Mutating an antibody against a staphylococcal beta flower protein

The target is a 4-fold beta flower domain-containing protein from Staphylococcus.

Target sequence: MNFYDRNGNATAYTEDNTHVYLFNGKAVVYFQCNKVYGFNGSHLGWFENGCIRDLKGKCVMFSSKASGGPIKPIKNKAPGKNIKEDMPIKKNRKQVKIKNIYHIAWSRLSGIDFLLQGV

Starting antibody Fv, numbered sequentially along each chain: VH: EVQLLESGGGLVQPGGSLRLSCAASGFTDTTPLSSWVRQAPGKGLEWVSSITRDGSTTYYADSVKGRFTISRDNSKNTLYLQMNSLRAEDTAVYYCARTLYRGGSGYIPMAVWGQGTTVTVSS VL: QAVLTQPASLSASPGASASLTCTLRSGILVSINNVYWYQQKPGSPPQYLLRYDPYLGKQQGSGVPSRFSGSKDASANAGILLISGLQSEDEADYYCMISYNRSYVFGGGTKLTVL

Predicted complex (target, then binder):
């Protein structure tokens, strides 16, 4: 499952519906239920209805199964997947932030900037 | 500090087999992605094979697929390369190399190298 | 077409700078791939020098002098290893490497001579 940014560019992917990788092979976030965590333990947002949302409920990236949120661009061809790095050790998860309602806007964070918050 | 020591190299005839071993010492808690890289006399580096920490995924260069098998025994901190149907072009120094973790910057492939073991395939 | 292309040789004077290029094949973008650099001296195994992560920047190997740096030239689709303040001990073979198509791929290497 690929995650596309607001410009339709494939930014990251998952193969186990839990761990998210950049196409360069770096593991960047993971899902716990519908919560998005960095490996540093920070709660970054939510994964629901095929969309990764920031803490304000704004869409950061979408998958092919996305529903709701902003109007989505045409998906560009994804780059090739590199050899995955070994998964980092997951630090203790920090407190879950308050969940905001579904927003129809794009996040101000780029897909890469959102994902790098957990590094 | 992790140290890597290769063994099992030698002289073998075409069509023969050899098994290379790489013993790791230093770290005990995790065994990261490990690789074999070879270098023919007077030539550059050629990646041969890699295996993930848990052994669940293996990768091979096209030149060795179907002939070489990478494996590991994490209880012994040992990496293996089974080489079958050897050819003259497999003649090289074989290095064992492992990934190193550098905190939040992630993993660096082939960050630590052994001294190599020589494989010569000749009639 | 080779996945990675490096010039076979490069010469530079002591105290000068050397710029070693690693050109990626058309269709493999330097803007999204990590480029790793390795040094090999005669009779020794390779050593990791550094990588250039297009998102996080340069990540130096343990004990590697700060005069070694990595960058990219997006217009040439190339990774660059810059060695400033060249010393005689920098005379070596230098390899670039990327992860590509479920493989690791090395460049052909550049022999750096310090004259």
């Amino acid at each position: 499952m690929n995650f596309y940014d607001r410009n339709g560019n494939a930014t990251a992917y998952t193969e186990d519906n839990t761990h998210v990788y950049l196409f360069n092979g770096k593991a960047v976030v993971y899902f716990q239920c519908n919560k998005v965590y960095g490996f540093n333990g920070s709660h970054l947002g939510w994964f629901e209805n095929g969309c990764i949302r920031d803490l304000k409920g704004k869409c950061v990236m979408f998958s092919s199964k996305a529903s709701g949120g902003p109007i989505k661009p045409i998906k560009n061809k994804a780059p090739g997947k590199n050899i995955k790095e070994d998964m980092p050790i997951k630090k203790n998860r920090k407190q879950v932030k308050i969940k905001n309602i579904y927003h129809i806007a794009w996040s101000r964070l780029s897909g890469i900037d959102f994902l790098l918050q957990g590094v | 500090e992790v140290q890597l020591l290769e063994s099992g190299g030698g002289l073998v005839q075409p069509g023969g087999s050899l098994r290379l071993s790489c013993a790791a010492s230093g770290f005990t808690d995790t065994t990261p992605l490990s690789s074999w890289v070879r270098q023919a006399p007077g030539k550059g580096l050629e990646w041969v094979s890699s295996i993930t920490r848990d052994g669940s995924t293996t990768y091979y260069a096209d030149s060795v697929k179907g002939r070489f098998t990478i494996s590991r025994d994490n209880s012994k901190n040992t990496l293996y390369l089974q080489m079958n149907s050897l050819r003259a072009e497999d003649t090289a120094v074989y290095y064992c190399a492992r990934t190193l973790y550098r905190g939040g910057s992630g993993y660096i492939p082939m960050a630590v190298w052994g001294q190599g073991t020589t494989v010569t395939v000749s009639s | 077409q080779a996945v990675l292309t490096q010039p076979a040789s490069l010469s530079a004077s002591p105290g000068a700078s050397a710029s070693l290029t690693c050109t990626l094949r058309s269709g493999i973008l330097v803007s999204i791939n990590n480029v790793y650099w390795y040094q090999q001296k005669p009779g020794s195994p390779p050593q990791y020098l550094l990588r250039y992560d297009p998102y996080l920047g340069k990540q130096q190997g343990s004990g590697v002098p700060s005069r070694f740096s990595g960058s990219k030239d997006a217009s040439a689709n190339a990774g660059i290893l810059l060695i400033s303040g060249l010393q005689s001990e920098d005379e070596a073979d230098y390899y670039c490497m990327i992860s590509y198509n479920r493989s690791y791929v090395f460049g052909g290497g550049t022999k750096l001579t310090v004259l």

All structures and binding effects described here are predicted by computer, not measured in a lab.

The first candidate carries heavy-chain Pro32→Leu in CDR-H1, where the proline only grazes the target's Asp86. This variant is predicted to bind more strongly than the starting antibody, and it becomes the working design. The leucine rests against Asp86, although heavy-chain Tyr107 loses its contact with target Glu85. A longer side chain probably fills space that the compact proline ring cannot reach.

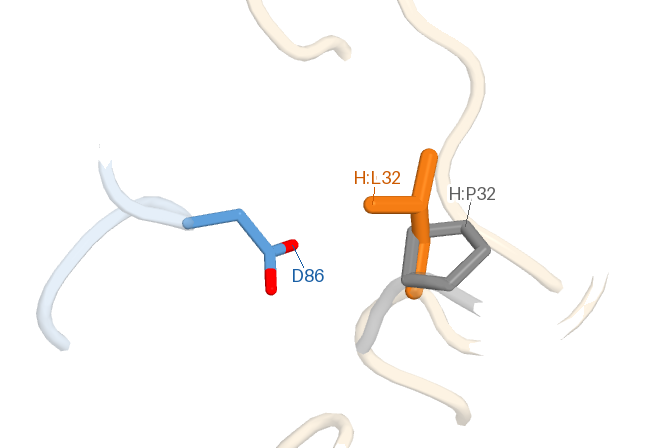
Heavy-chain Pro32→Leu beside target Asp86, with the old side chain in gray, the new one in orange and the target in blue. Here and below, any dashes link polar atoms that lie close in one sampled model; the text follows the consensus of the predictions, so the two can differ.

Light-chain Tyr55→Asn changes a CDR-L2 residue whose ring lies against the target's Leu22 and Ile112. The mutation is predicted to leave the antibody a weaker binder, so the tyrosine stays. The asparagine finds no lasting partner, and three other light-chain contacts disappear: Ile32 with target Pro79, Asn33 with target Asn82, and Arg51 with target Glu85. A small polar side chain is a poor match for a hydrophobic patch, and losing the ring seems to loosen the light chain more widely.

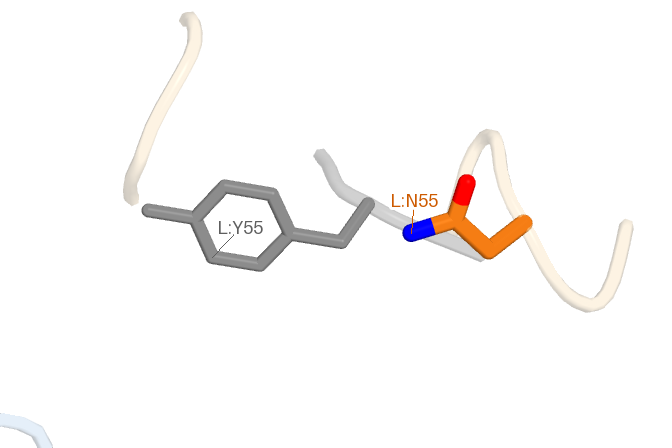
Light-chain Tyr55→Asn, with the earlier antibody overlaid on the new pose and no target residue near enough to draw.

Heavy-chain Pro109→Ser alters a CDR-H3 position that has no consistent contact with the target. The expected effect is that binding gets stronger, and the serine joins the working design. It makes no consistent contact either, so the contacts do not explain the gain. Releasing proline's constraint on the backbone may help the loop settle.

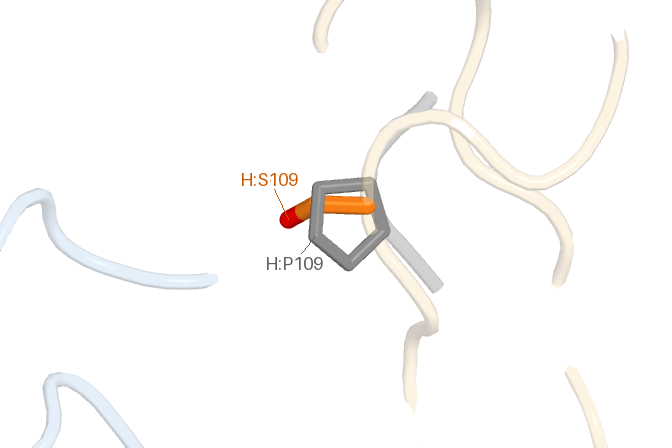
Heavy-chain Pro109→Ser, with no target residue close enough to show.

The next candidate pairs heavy-chain Ser105→Gly in CDR-H3 with light-chain Ser103→Val in CDR-L3. The first serine has no regular partner on the target, and the second just brushes target Ile83. This variant is expected to bind more strongly than the working design, and both mutations are kept. The glycine lightly touches target Lys26, the valine still only brushes Ile83, and light-chain Asn34 gains a hydrogen bond to target Asn24. A small shift in the loops could be responsible, but neither mutation can take the credit alone.

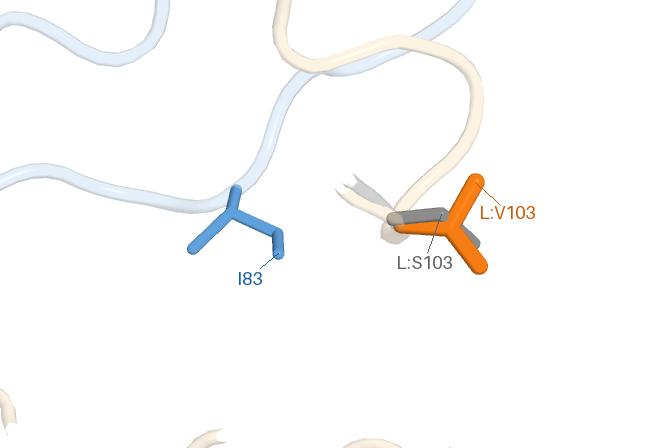
Light-chain Ser103→Val next to target Ile83.

Light-chain Tyr100→His replaces a CDR-L3 ring in marginal contact with the target's Lys81 and Asn82. In the prediction, this leaves the antibody a stronger binder, and the histidine is carried forward. Its contact with those two residues is just as faint, so the reason is unclear. Perhaps the smaller ring sits more comfortably in the loop.

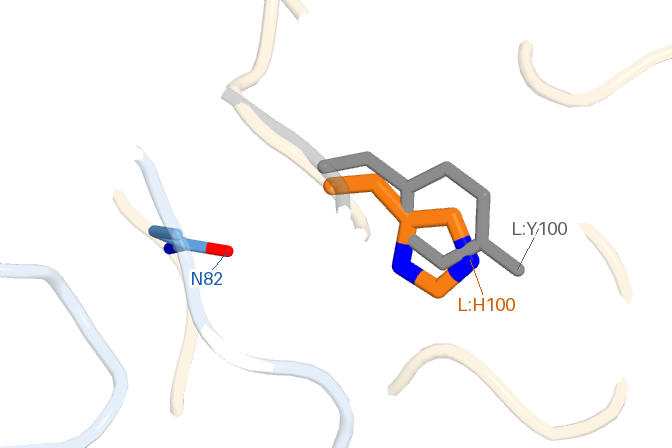
Light-chain Tyr100→His near target Asn82.

Heavy-chain Tyr107→Asn changes a CDR-H3 residue that lies across the target's Asp86, Met87 and Pro88. The predicted effect is much weaker binding, and the working design keeps its tyrosine. The asparagine forms a hydrogen bond to the backbone of Asp86, but the broad packing is gone, and light-chain Tyr55 loses touch with target Asn24. One hydrogen bond apparently cannot replace a ring that covers three residues, two of them nonpolar.

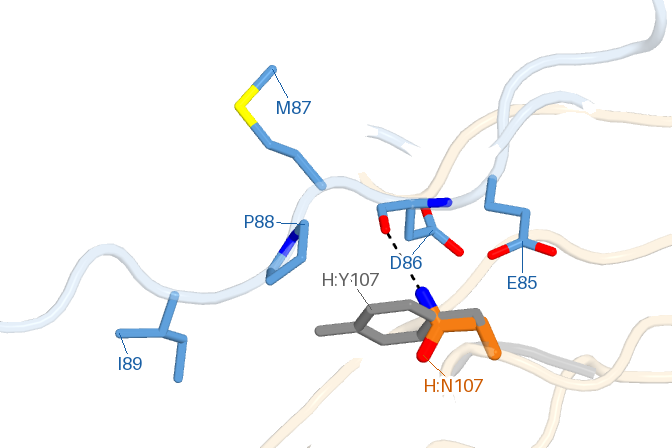
Heavy-chain Tyr107→Asn alongside the target stretch from Glu85 to Ile89.

Light-chain Asp53→Gln, in CDR-L2, replaces an aspartate that forms a salt bridge with target Lys26. The variant is expected to bind far more weakly than the working design and is set aside. It cannot be placed on the target with confidence, so its contacts are unknown. Glutamine can form hydrogen bonds but has no charge, which suggests that the attraction to the lysine matters.

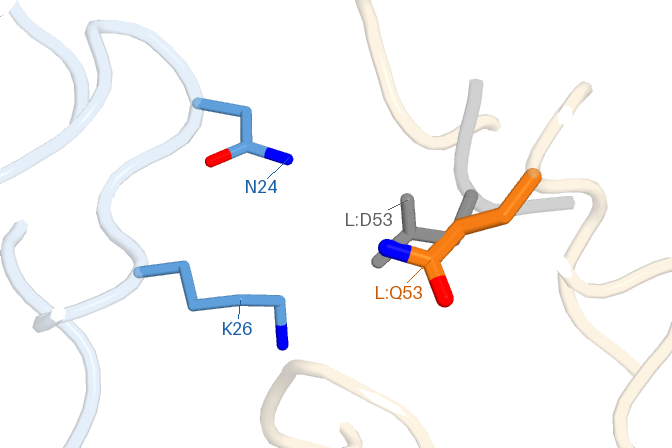
Light-chain Asp53→Gln overlaid on the working design's pose, with target Asn24 and Lys26.

Light-chain Arg51→Phe changes a framework residue that makes a salt bridge with target Glu85 while sitting near the positive charge of target Lys26. The mutation is predicted to leave a much weaker binder, so the arginine remains. No reliable binding arrangement emerges for this candidate. Any relief from repulsion by Lys26 is probably outweighed by leaving Glu85 without its charged partner.

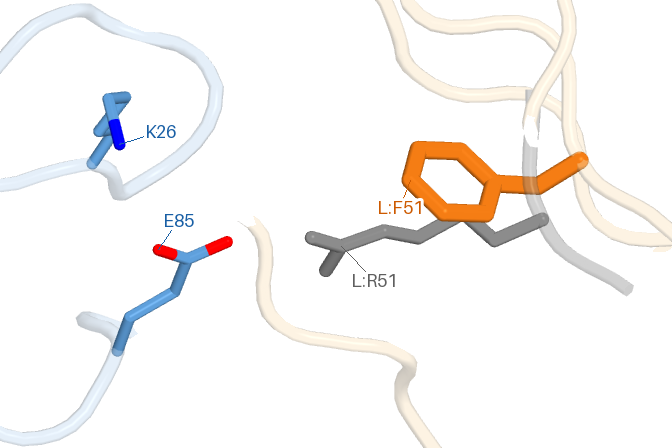
Light-chain Arg51→Phe with target Lys26 and Glu85.

In CDR-L3, light-chain Ser99→Glu replaces a serine that nestles against target Asn82. The serine hydrogen-bonds to that residue through its own backbone and also bonds to the backbone of target Ile83. The computed effect is that binding gets far weaker, and the mutation is dropped. The modelled complex is too uncertain to read contacts from. A long, charged side chain plausibly does not fit where a small hydroxyl meets the target's main chain.

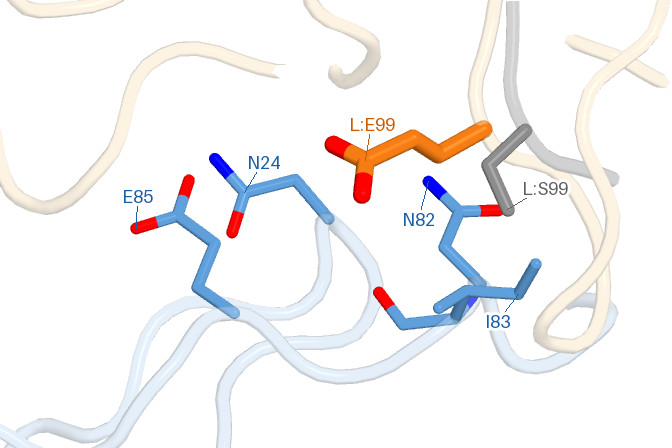
Light-chain Ser99→Glu superimposed on the working design's pose, with target Asn24, Asn82, Ile83 and Glu85.

Heavy-chain Leu33→Arg alters a CDR-H1 residue whose backbone hydrogen-bonds to target Asp86. This variant is expected to bind much more weakly than the working design and is not kept. The arginine leans on target Ile83 and bonds to the backbone of target Lys84, but the bond to Asp86 is lost. Light-chain Arg102 also stops packing against target Lys81 and is no longer close to Lys84. Making room for the long, charged side chain seems to disturb more than its new contacts repay.

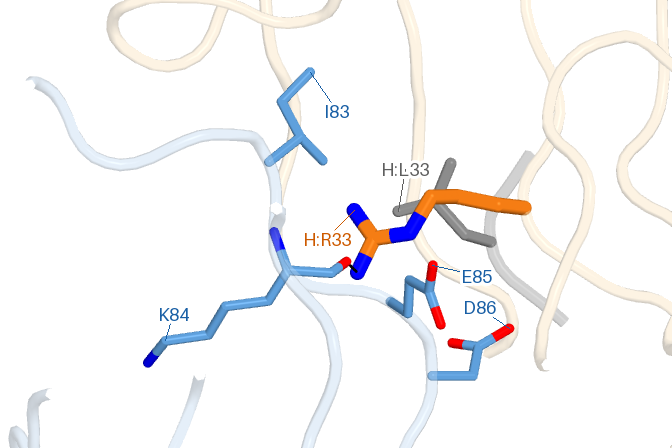
Heavy-chain Leu33→Arg beside target Ile83, Lys84, Glu85 and Asp86.

Another candidate combines heavy-chain Tyr107→Gly with light-chain Arg102→Gly. The tyrosine covers the target's Asp86, Met87 and Pro88. The arginine, in CDR-L3, forms a salt bridge with target Glu15 and lies near the like charges of target Lys81 and Lys84, packing against Lys81 and sharing a backbone hydrogen bond with it. Together the mutations are predicted to leave a far weaker binder, and neither is adopted.

The glycines make only backbone hydrogen bonds, to Asp86 and Lys81 respectively. Light-chain Asn34 and Tyr55 let go of target Asn24 and pick up target Glu85 and Leu116 respectively, while heavy-chain Thr99 bonds to Asp86. These gains apparently cannot make up for two large side chains, though the arginine's share of the loss cannot be separated out.

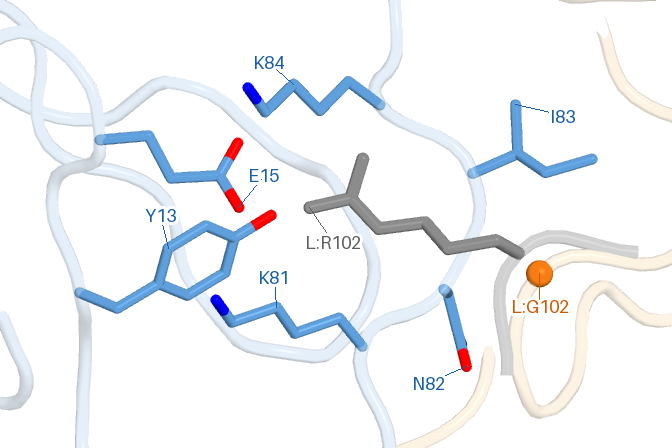
Light-chain Arg102→Gly with target Tyr13, Glu15 and Lys81 through Lys84.

Light-chain Ser99→Asp returns to the serine that hydrogen-bonds with the target's Asn82 and Ile83. The predicted effect is much weaker binding, so the serine stays. Here too, no trustworthy placement on the target emerges. Aspartate is shorter than glutamate yet also fares badly, suggesting that this spot rejects negative charge, even modest extra bulk, or both.

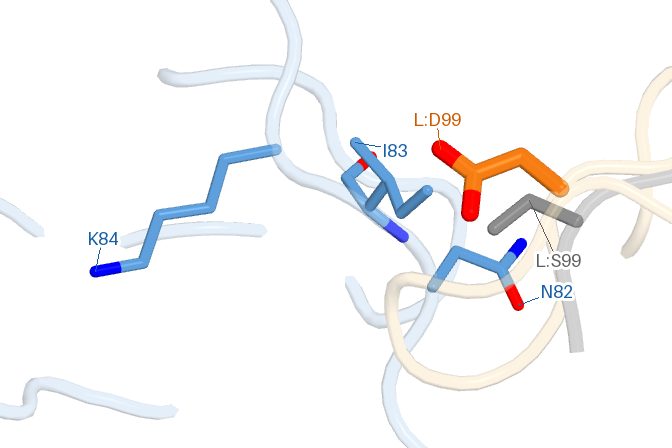
Light-chain Ser99→Asp overlaid on the working design's pose, with target Asn82, Ile83 and Lys84.

Heavy-chain Leu32→Ile comes together with heavy-chain Arg53→Glu in CDR-H2. The leucine rests on target Asp86. The arginine, which forms a salt bridge with Asp86 in the starting antibody, now only skims it and target Met87. This variant is expected to bind far more weakly than the working design and is discarded. Its contacts cannot be modelled with confidence. Glutamate may repel Asp86, or isoleucine's branch near the backbone may fit poorly, and this pair cannot tell the two apart.

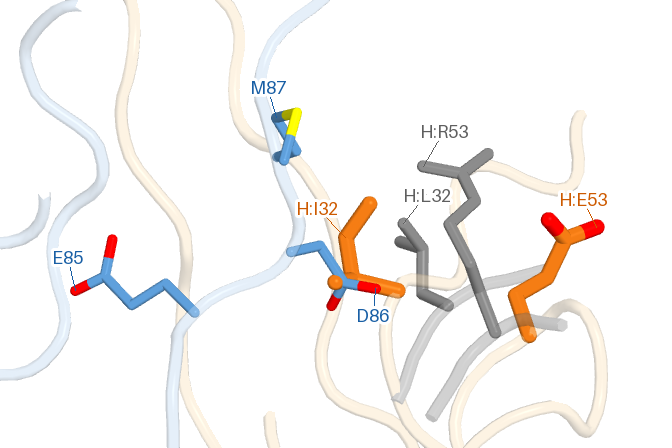
Heavy-chain Leu32→Ile and Arg53→Glu superimposed on the working design's pose, with target Glu85, Asp86 and Met87.

Heavy-chain Leu33→Ser and Arg53→Gly change the leucine whose backbone bonds to target Asp86 and the arginine that skims target Asp86 and Met87. The pair is predicted to leave the antibody about as good a binder, and the working design is unchanged. The serine keeps the backbone bond and adds another hydrogen bond to Asp86, which the glycine hardly reaches. Heavy-chain Gly105 gains a backbone bond to target Lys26, and light-chain Asn34 bonds to target Glu85. Either the two old side chains contribute little, or the new bonds offset their loss.

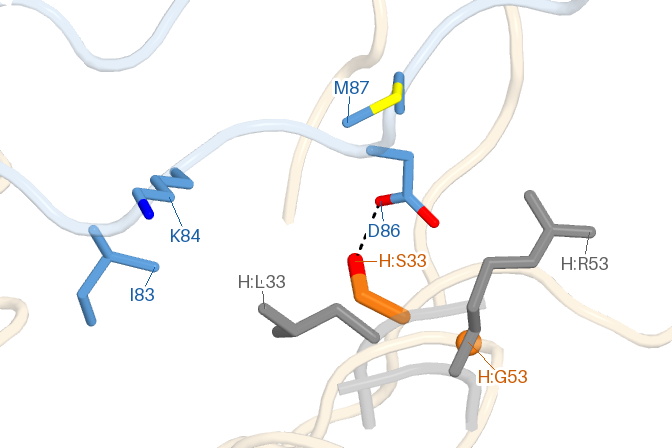
Heavy-chain Leu33→Ser and Arg53→Gly with target Ile83, Lys84, Asp86 and Met87.

Light-chain Val103→Ala shortens a side chain in glancing contact with target Ile83. The modelled effect is that binding gets weaker, so the valine is retained. The alanine still brushes Ile83, but heavy-chain Tyr107 loses target Met87, and light-chain Asn34 loses both its packing and its hydrogen bond with target Asn24. The valine's bulk may work indirectly, supporting the loops that make those contacts.

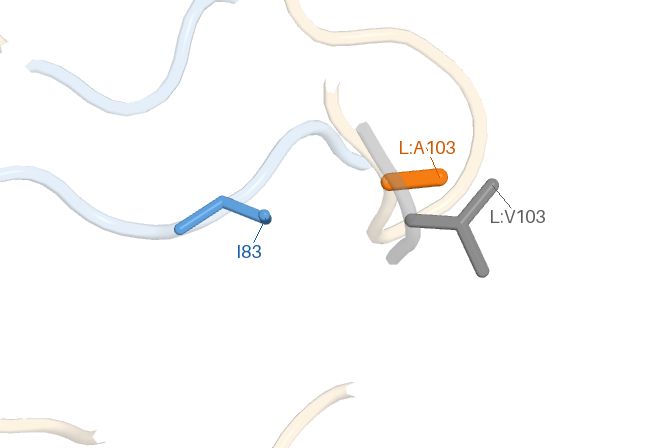
Light-chain Val103→Ala next to target Ile83.

Heavy-chain Leu32→Asn puts a polar side chain of similar size in place of the leucine lying against target Asp86. The variant is expected to bind more weakly than the working design, and the leucine stays. The asparagine only grazes Asp86, and heavy-chain Tyr107 regains its contact with target Glu85, much as with the original proline. This position seems to reward snug nonpolar packing, even beside a charged residue.

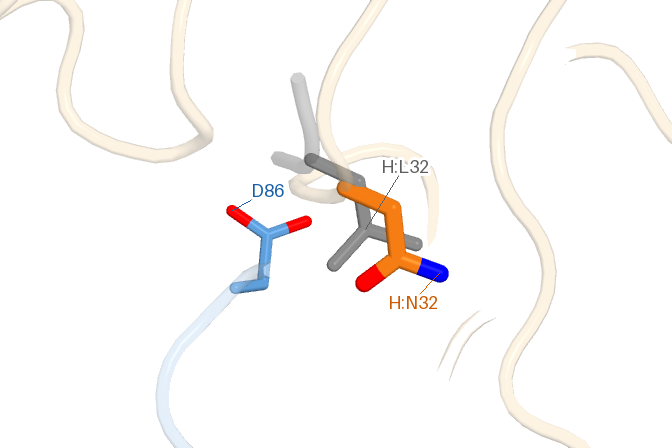
Heavy-chain Leu32→Asn beside target Asp86.

The best design overall carries heavy-chain Pro32→Leu, Ser105→Gly and Pro109→Ser, plus light-chain Tyr100→His and Ser103→Val. It is predicted to bind far more strongly than the starting antibody, and its interface is modelled with confidence.

Final sequence: VH: EVQLLESGGGLVQPGGSLRLSCAASGFTDTTLLSSWVRQAPGKGLEWVSSITRDGSTTYYADSVKGRFTISRDNSKNTLYLQMNSLRAEDTAVYYCARTLYRGGGGYISMAVWGQGTTVTVSS VL: QAVLTQPASLSASPGASASLTCTLRSGILVSINNVYWYQQKPGSPPQYLLRYDPYLGKQQGSGVPSRFSGSKDASANAGILLISGLQSEDEADYYCMISHNRVYVFGGGTKLTVL

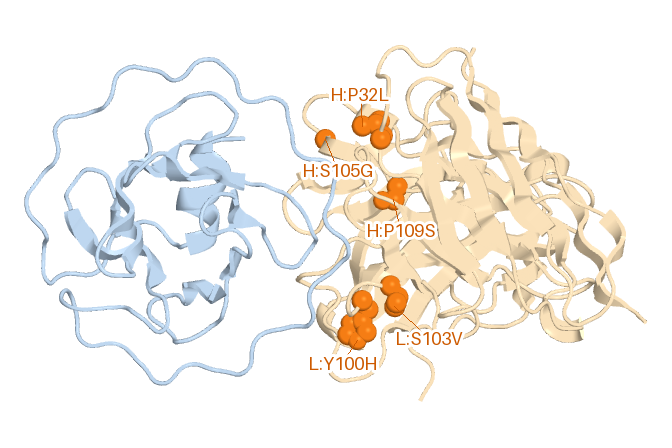
The whole final complex, with the target in pale blue, the antibody in pale orange and the side chains that differ from the start as orange spheres.

The predictions favor a binder that follows the target loop from Pro79 to Pro88 closely. On the heavy chain, that means a broad aromatic ring at 107 over target Asp86 to Pro88, a leucine at 32 against Asp86, and a backbone at 33 free to hydrogen-bond to that aspartate. On the light chain, it means a small serine at 99 against target Asn82 and Ile83. Heavy-chain Tyr59 and light-chain Tyr104 also pack against Ile83, and light-chain Arg102 reaches target Glu15 and Lys81, though none of these three is tested alone.

They also favor matched charges, with light-chain Arg51 facing target Glu85 and light-chain Asp53 facing target Lys26, and an aromatic ring at light-chain 55 over target Leu22 and Ile112. Behind these contacts, heavy-chain Ser109 and light-chain His100 and Val103 are preferred despite touching the target little or not at all. The changes to avoid are neutralizing light-chain Arg51 or Asp53, trading the packing rings or heavy-chain Leu32 for asparagine, putting an acid at light-chain 99, and crowding heavy-chain 33 with arginine.